# Designing a minibinder for Coenzyme PQQ synthesis D

The target is Coenzyme PQQ synthesis D from Halanaerobiales.

Target sequence: MPRKKNLLEMKPRRRENIDWQEDEDGNLTLIIKRNGWIDRIFQKVFKTPKQTTLELDKVGSFVWLECDGNQDLNQIAKKLKKQYPEEAAPVYDRLVTFIGILKNNGLITLK

Starting binder: DKFYEPVYILIKIKDGKPEIIEENSEYLSEKEKKIVEEVKKLNLSNKETLEEIKKLFRKVGFLAIAQTELPDGSYPDLFIGVGGAEALKKRLNQ

Predicted structure:
């Protein structure tokens, strides 16, 4: 069993030099690095894609900003329940799925 | 390896109609499956169909929409809906 730590006890941290843009509503669009999981899916459809972007909703944008390396997923989930009680529900399922996307695309580390 | 392989649906919008190009959908919930069937029925403009897809997927979880730029600088209308949180959570808690 190489992994004993519960995912919710891990602390996500945004990798350095990840670019993003913010719109007027505060929603973020991230620039996906080459050879991440999502980029590989797009490569199946297109021969030479230049870059892939990931558009987040307000809940995903909040989570992205909270990935500061100093909070575990339990703490982020509690903040989500407080800030977006309806939009983020079911909080733990949504958070875990979103963190998986970020990790698979090389956008965060988990410790 | 496959630790973070969430469920996805690759969608192309052509002439206002969404087409599912590829999916990794083994663990879609029944609620997510119903949303996919509603998406398949859309036939608006490309922009309106995109916005309706976003609204529909927001009902079932986090929405993450990925687009890619083609060599000529244009962006195709390709979308990834994210679902299957139960399968991912189960895998991560092992």
């Amino acid at each position: 069993m190489p992994r004993k730590k519960n995912l919710l006890e891990m602390k996500p941290r945004r990798r350095e030099n990840i670019d993003w843009q913010e719109d007027e509503d505060g929603n973020l669009t991230l620039i996906i690095k080459r050879n991440g999981w999502i980029d590989r899916i797009f490569q199946k459809v297109f021969k030479t894609p230049k870059q892939t972007t990931l558009e987040l909703d307000k809940v995903g944008s909040f989570v992205w900003l909270e990935c500061d390396g100093n909070q575990d997923l339990n703490q982020i989930a509690k903040k989500l329940k407080k800030q977006y009680p309806e939009e983020a529900a079911p909080v733990y399922d949504r958070l875990v799925t979103f963190i998986g996307i970020l990790k698979n695309n090389g956008l965060i580390t988990l410790k | 390896d496959k630790f973070y392989e969430p469920v996805y649906i690759l969608i192309k919008i052509k002439d206002g109609k969404p087409e599912i190009i590829e999916e990794n959908s083994e663990y879609l919930s029944e609620k997510e499956k119903k949303i996919v069937e509603e998406v398949k029925k859309l036939n608006l403009s490309n922009k309106e169909t995109l916005e309706e897809i976003k609204k529909l997927f927001r009902k079932v979880g986090f929405l993450a929409i990925a687009q890619t730029e083609l060599p000529d600088g244009s962006y195709p209308d390709l979308f990834i809906g994210v679902g299957g949180a139960e399968a991912l959570k189960k895998r991560l808690n092992q």

All structures and outcomes here are computed predictions, and none has been checked by experiment.

## The loop and helix around the central strand

What does swapping P to Q at position 6 of the binder do? It is expected to hurt, so the starting design remains the baseline. This loop proline rests against target W37 and I101, and the variant cannot be placed reliably on the target. A flexible, polar glutamine may suit those greasy side chains less well than a compact ring does.

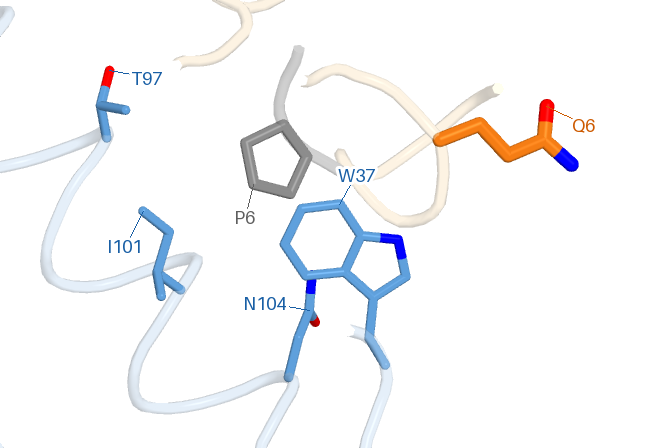
P to Q at position 6, overlaid on the baseline pose, with the old side chain gray, the new one orange and target W37, T97, I101 and N104 blue. These views use one predicted model apiece and draw its polar contacts as dashes; the description keeps to bonds found in a majority of the models.

How does E to F at position 86 fare? The variant ranks worse. Binder E86, in helix 3, sits near the like charge of target D93, so removing it might look attractive. With phenylalanine, however, no dependable pose emerges, and the old contact does not explain the loss.

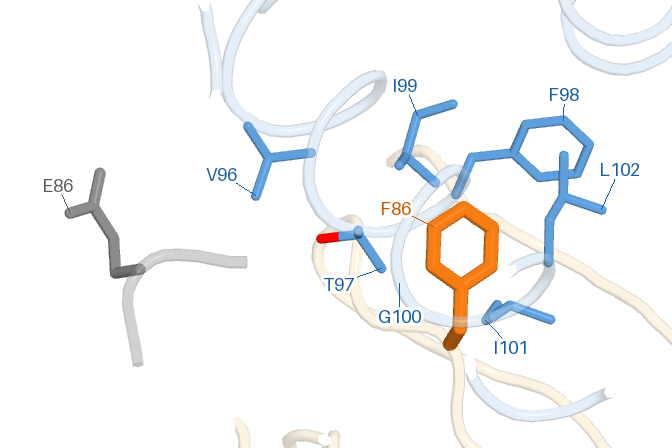
E to F at position 86, overlaid on the baseline pose, with target residues V96 through L102.

## The central strand and its surroundings

What about T to V at position 68 together with E to Q at position 69? The pair is expected to hurt. In binder strand 3, T68 touches target F42, F46, P49 and T52 and hydrogen-bonds to T52 and the Q51 backbone, while binder E69 pairs its backbone with target K50 and Q51. The variant's placement is uncertain. Losing the threonine hydroxyl is a plausible cost, but neither swap is isolated.

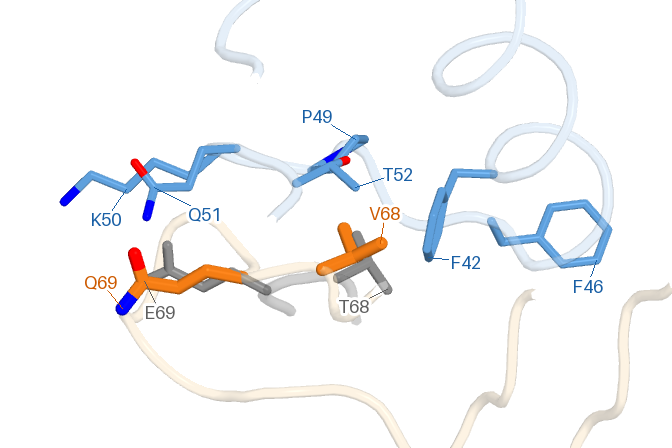
T to V at position 68 and E to Q at position 69, with target F42, F46 and P49 through T52.

Does P to F at position 6 change the picture? It ranks worse and yields no trustworthy pose. Phenylalanine is hydrophobic, like target W37 and I101, which suggests that proline offers something more specific, perhaps its small size or its hold on the loop's shape.

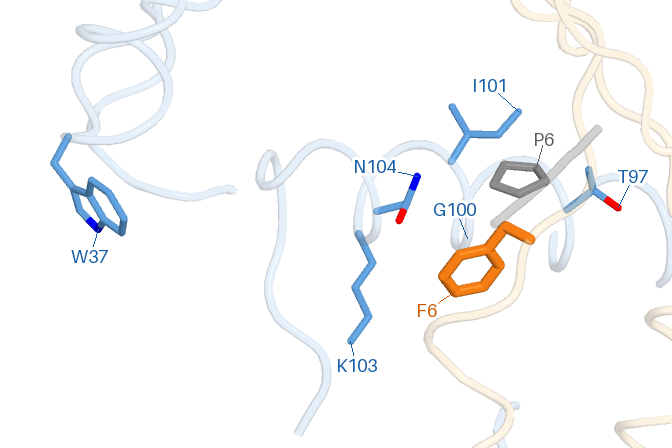
P to F at position 6, with target W37, T97, I101 and N104.

What follows from F to Y at position 62 plus Q to G at position 67? Together they are expected to hurt. Binder F62, in a loop, has no steady target contact at this stage, while binder Q67 pairs its backbone with target T53. The new pose is unresolved. Glycine may loosen the strand, though the tyrosine could also contribute.

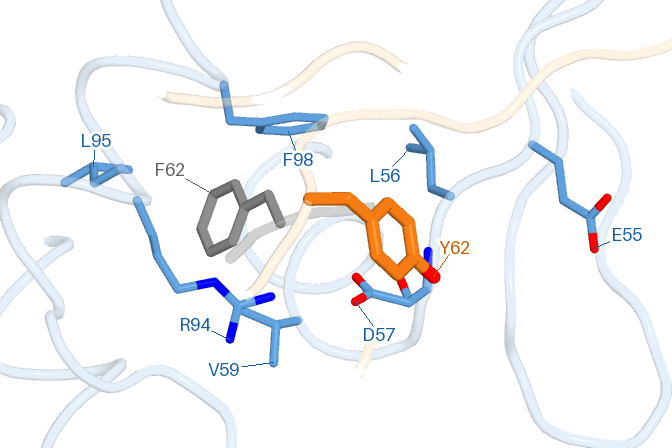
F to Y at position 62, overlaid on the baseline pose, with target E55, L56, D57, R94 and F98.

And F to E at position 62 with N to H at position 93? This variant ranks worse. Neither the loop residue nor the helix 3 residue touches the target consistently in the baseline, and the variant has no reliable placement, so the contacts leave the result unexplained.

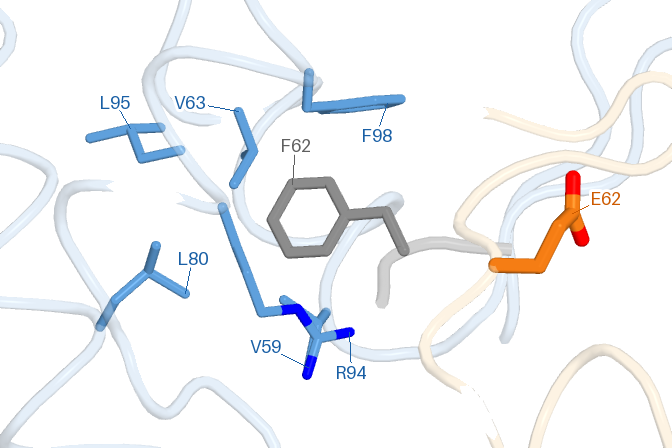
F to E at position 62, with target V59, R94, L95 and F98.

## Across the binder's sheet

What happens with E to D at position 22? It ranks about the same and is not kept. In strand 2, binder E22 forms a salt bridge with target K44, which the shorter aspartate gives up. The pose shifts: binder F3, F62 and L88 gain contacts with target I99, D57 and D93, respectively, while binder P6 and Y8 leave target W37 and binder Y4 loses its hydrogen bond to target N104. These changes may roughly cancel.

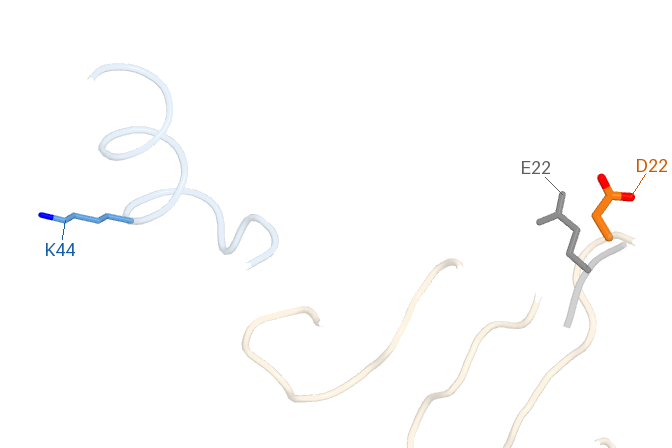
E to D at position 22, with target K44.

How does the design take E to W at position 69? The swap is expected to hurt, and it leaves the pose in doubt. Binder E69 holds target K50 and Q51 through backbone atoms that tryptophan also has. The bulky ring might disturb that pairing indirectly, but the contacts cannot show this.

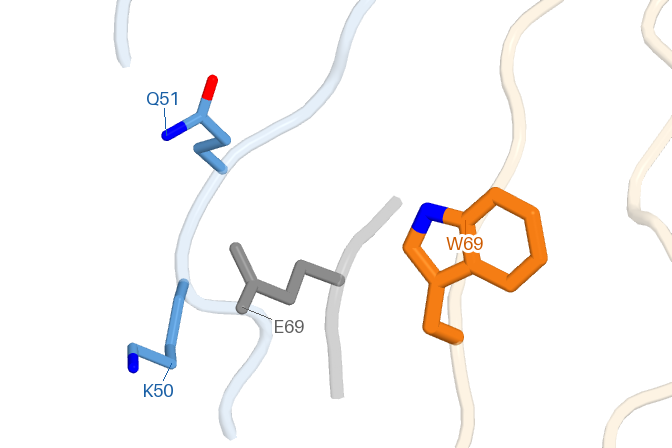
E to W at position 69, overlaid on the baseline pose, with target K50 and Q51.

What does L to R at position 78 bring? The variant ranks worse, with no convincing pose. In strand 4, binder L78 lies against target F42, V45 and F46. Arginine's broad guanidinium group may be hard to fit against that patch in this baseline.

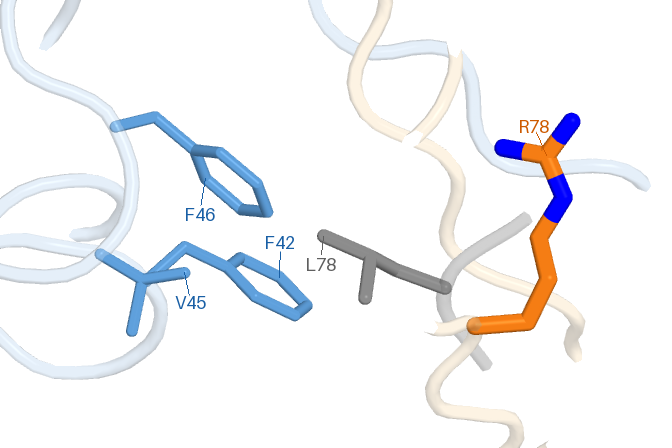
L to R at position 78, with target F42, V45 and F46.

What about P to V at position 76, on the same strand? It is expected to help, and the variant becomes the baseline. Proline touches target F46, whereas valine meets F42 and V45 in a shifted pose. Binder L78 now reaches target W37 and I38, and binder F62 reaches target D57, although hydrogen bonds to target N104 and T52 lapse, as does binder Y8's contact with target I41. Valine favors strands and is hydrophobic, and both traits probably suit this spot.

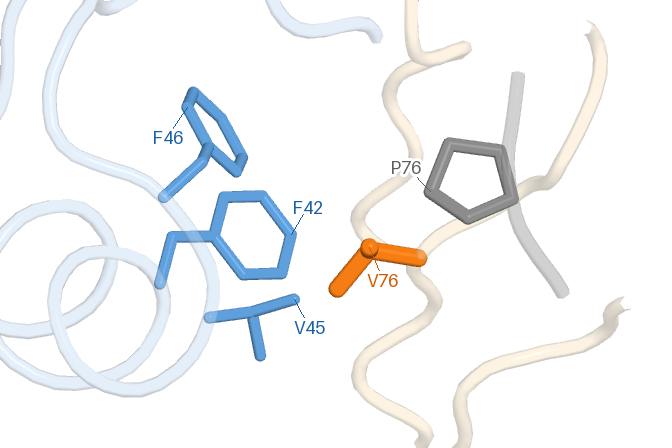
P to V at position 76, with target F42, V45 and F46.

## The paired strand and nearby loops

How does A to Q at position 64 turn out? It ranks far worse. This strand 3 alanine sits against target L54, right beside the backbone pairing between the chains. No reliable pose is found for the variant, and a likely reading is that a long polar side chain has too little room there.

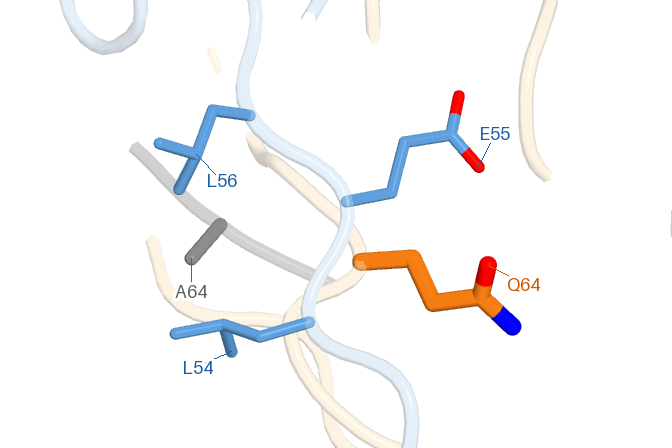
A to Q at position 64, overlaid on the baseline pose, with target L54, E55 and L56.

What is the effect of P to D at position 6? It is expected to hurt. Where proline nestles against target W37 and I101, aspartate only grazes T97 and I101. Elsewhere, binder L63 gains target F98, but the salt bridge from binder R58 to target E55 is among the losses. Since glutamine and phenylalanine also rank worse, proline's compact, rigid ring seems to matter.

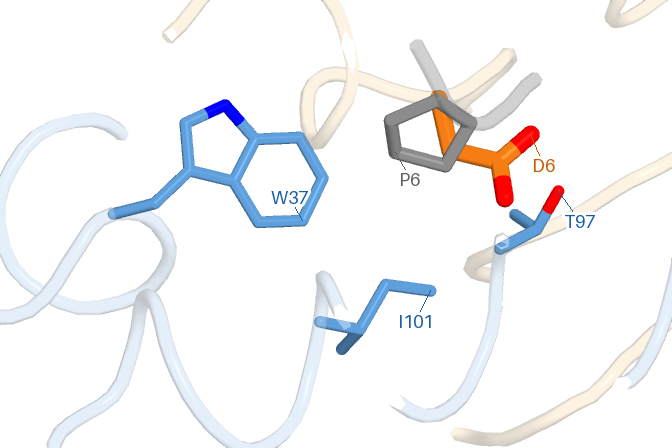
P to D at position 6, with target W37, T97 and I101.

Does Q to K at position 67 make a difference? The ranking is essentially unchanged, and the baseline keeps glutamine. Lysine preserves the backbone hydrogen bond to target T53 while some packing changes elsewhere. This position appears to contribute mainly through its backbone.

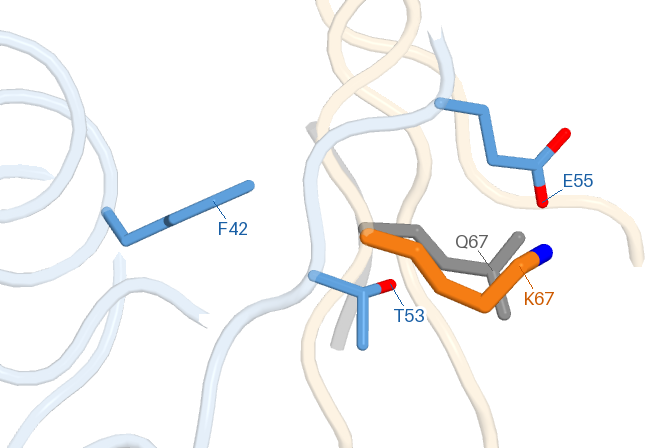
Q to K at position 67, with target F42, T53 and E55.

What comes of I to L at position 65 with L to Y at position 78? The combination ranks far worse. Binder I65 pairs its backbone with target E55, and binder L78 fits among target W37, I38, I41 and F42. The variant cannot be positioned with confidence. Leucine may support the strand less well, or tyrosine may crowd the patch, but the effects cannot be separated.

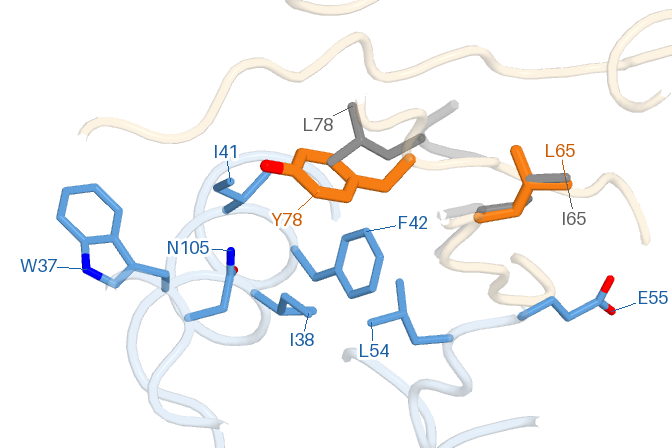
I to L at position 65 and L to Y at position 78, with target W37, I38, I41, F42, L54 and E55.

How about R to G at position 58 with F to H at position 62? These swaps are expected to hurt. Glycine in binder helix 2 removes the salt bridge to target E55. In the loop, phenylalanine leans on target L56 and D57, whereas histidine merely brushes D57 and R94. Either the lost charge pair or the thinner packing could be responsible.

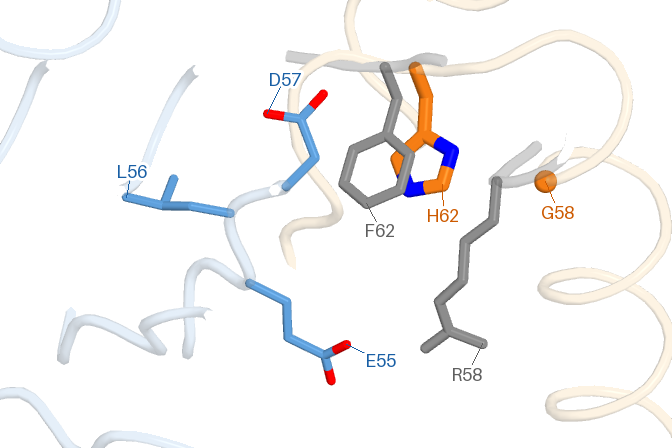
R to G at position 58 and F to H at position 62, with target E55, L56 and D57.

## Strand 4 and the target's aromatic patch

What does D to V at position 77 do? It ranks better and joins the baseline. Both side chains make only glancing contact with target F42, so direct contacts do not explain the gain. Valine's greater preference for strands may steady this part of the binder.

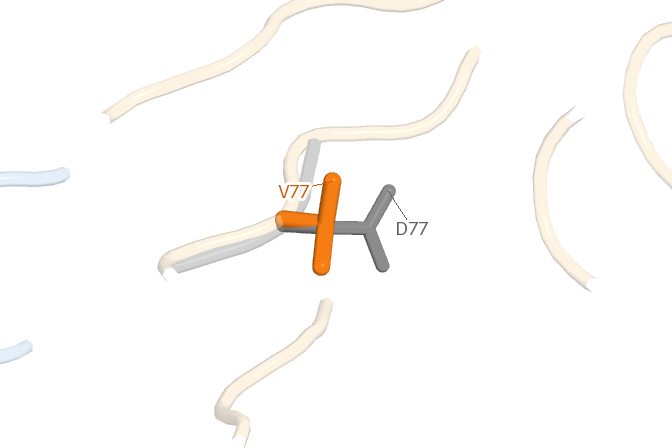
D to V at position 77, with no target residue near enough to be drawn.

And V to I at position 76 together with L to K at position 78? The pair is expected to help, and both swaps are carried forward. Isoleucine retains target F42 and F46 but lets go of V45. Lysine gives up leucine's packing with target W37, I38 and I41, stays against F42 and hydrogen-bonds to the I41 backbone. Binder L63 and T68 gain hydrogen bonds to target D57 and T52, respectively, while other packing on target W37 and I41 is lost.

Lysine's slender chain may let it lie along a ring while its tip finds a backbone oxygen. Neither swap can take the credit alone, and because arginine is tried on a different baseline, the two basic residues are not directly compared.

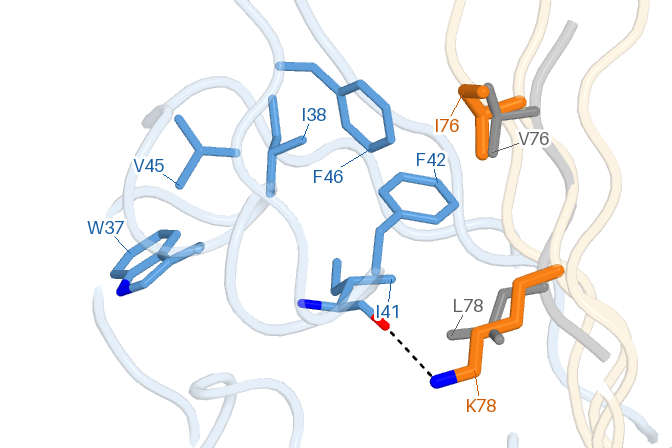
V to I at position 76 and L to K at position 78, with target W37, I38, I41, F42, V45 and F46.

## What this target wants from a binder

The best design ranks far better than the start and has a confidently predicted interface. It carries P to I at position 76, D to V at position 77 and L to K at position 78.

Final binder: DKFYEPVYILIKIKDGKPEIIEENSEYLSEKEKKIVEEVKKLNLSNKETLEEIKKLFRKVGFLAIAQTELPDGSYIVKFIGVGGAEALKKRLNQ

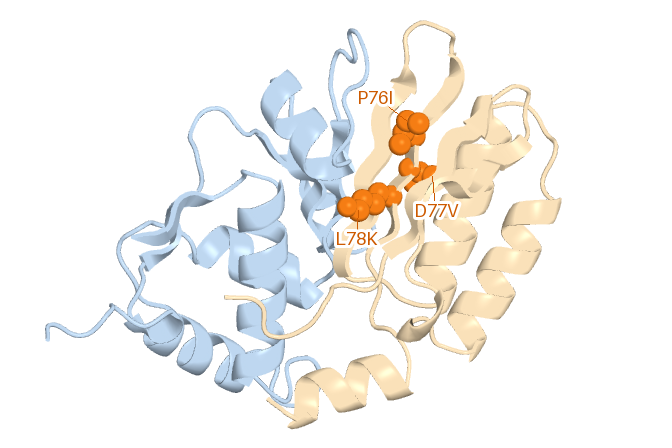
The final complex, with the target pale blue, the binder pale orange and side chains that differ from the start as orange spheres.

The predictions favor a binder strand that pairs with the target's backbone, joining binder L63, I65 and Q67 to target D57, E55 and T53. Along it, they favor a small alanine at position 64 against target L54 and accept glutamine or lysine at 67. The best design also keeps T68 hydrogen-bonded to target Q51 and T52, an aromatic F62 against target E55 through D57, and a basic R58 opposite target E55.

All the retained swaps lie in binder strand 4, near target F42 and F46. Here the predictions favor branched hydrophobic residues at positions 76 and 77, with lysine at 78 when isoleucine is at 76.

On the binder, they disfavor glutamine at 64 strongly, as well as replacing P6 or introducing tryptophan at 69, arginine at 78 or phenylalanine at 86. Leucine at 65, tyrosine at 78, glycine at 58 or 67, and replacements for F62 or T68 also call for caution, though the evidence against them comes only from paired swaps.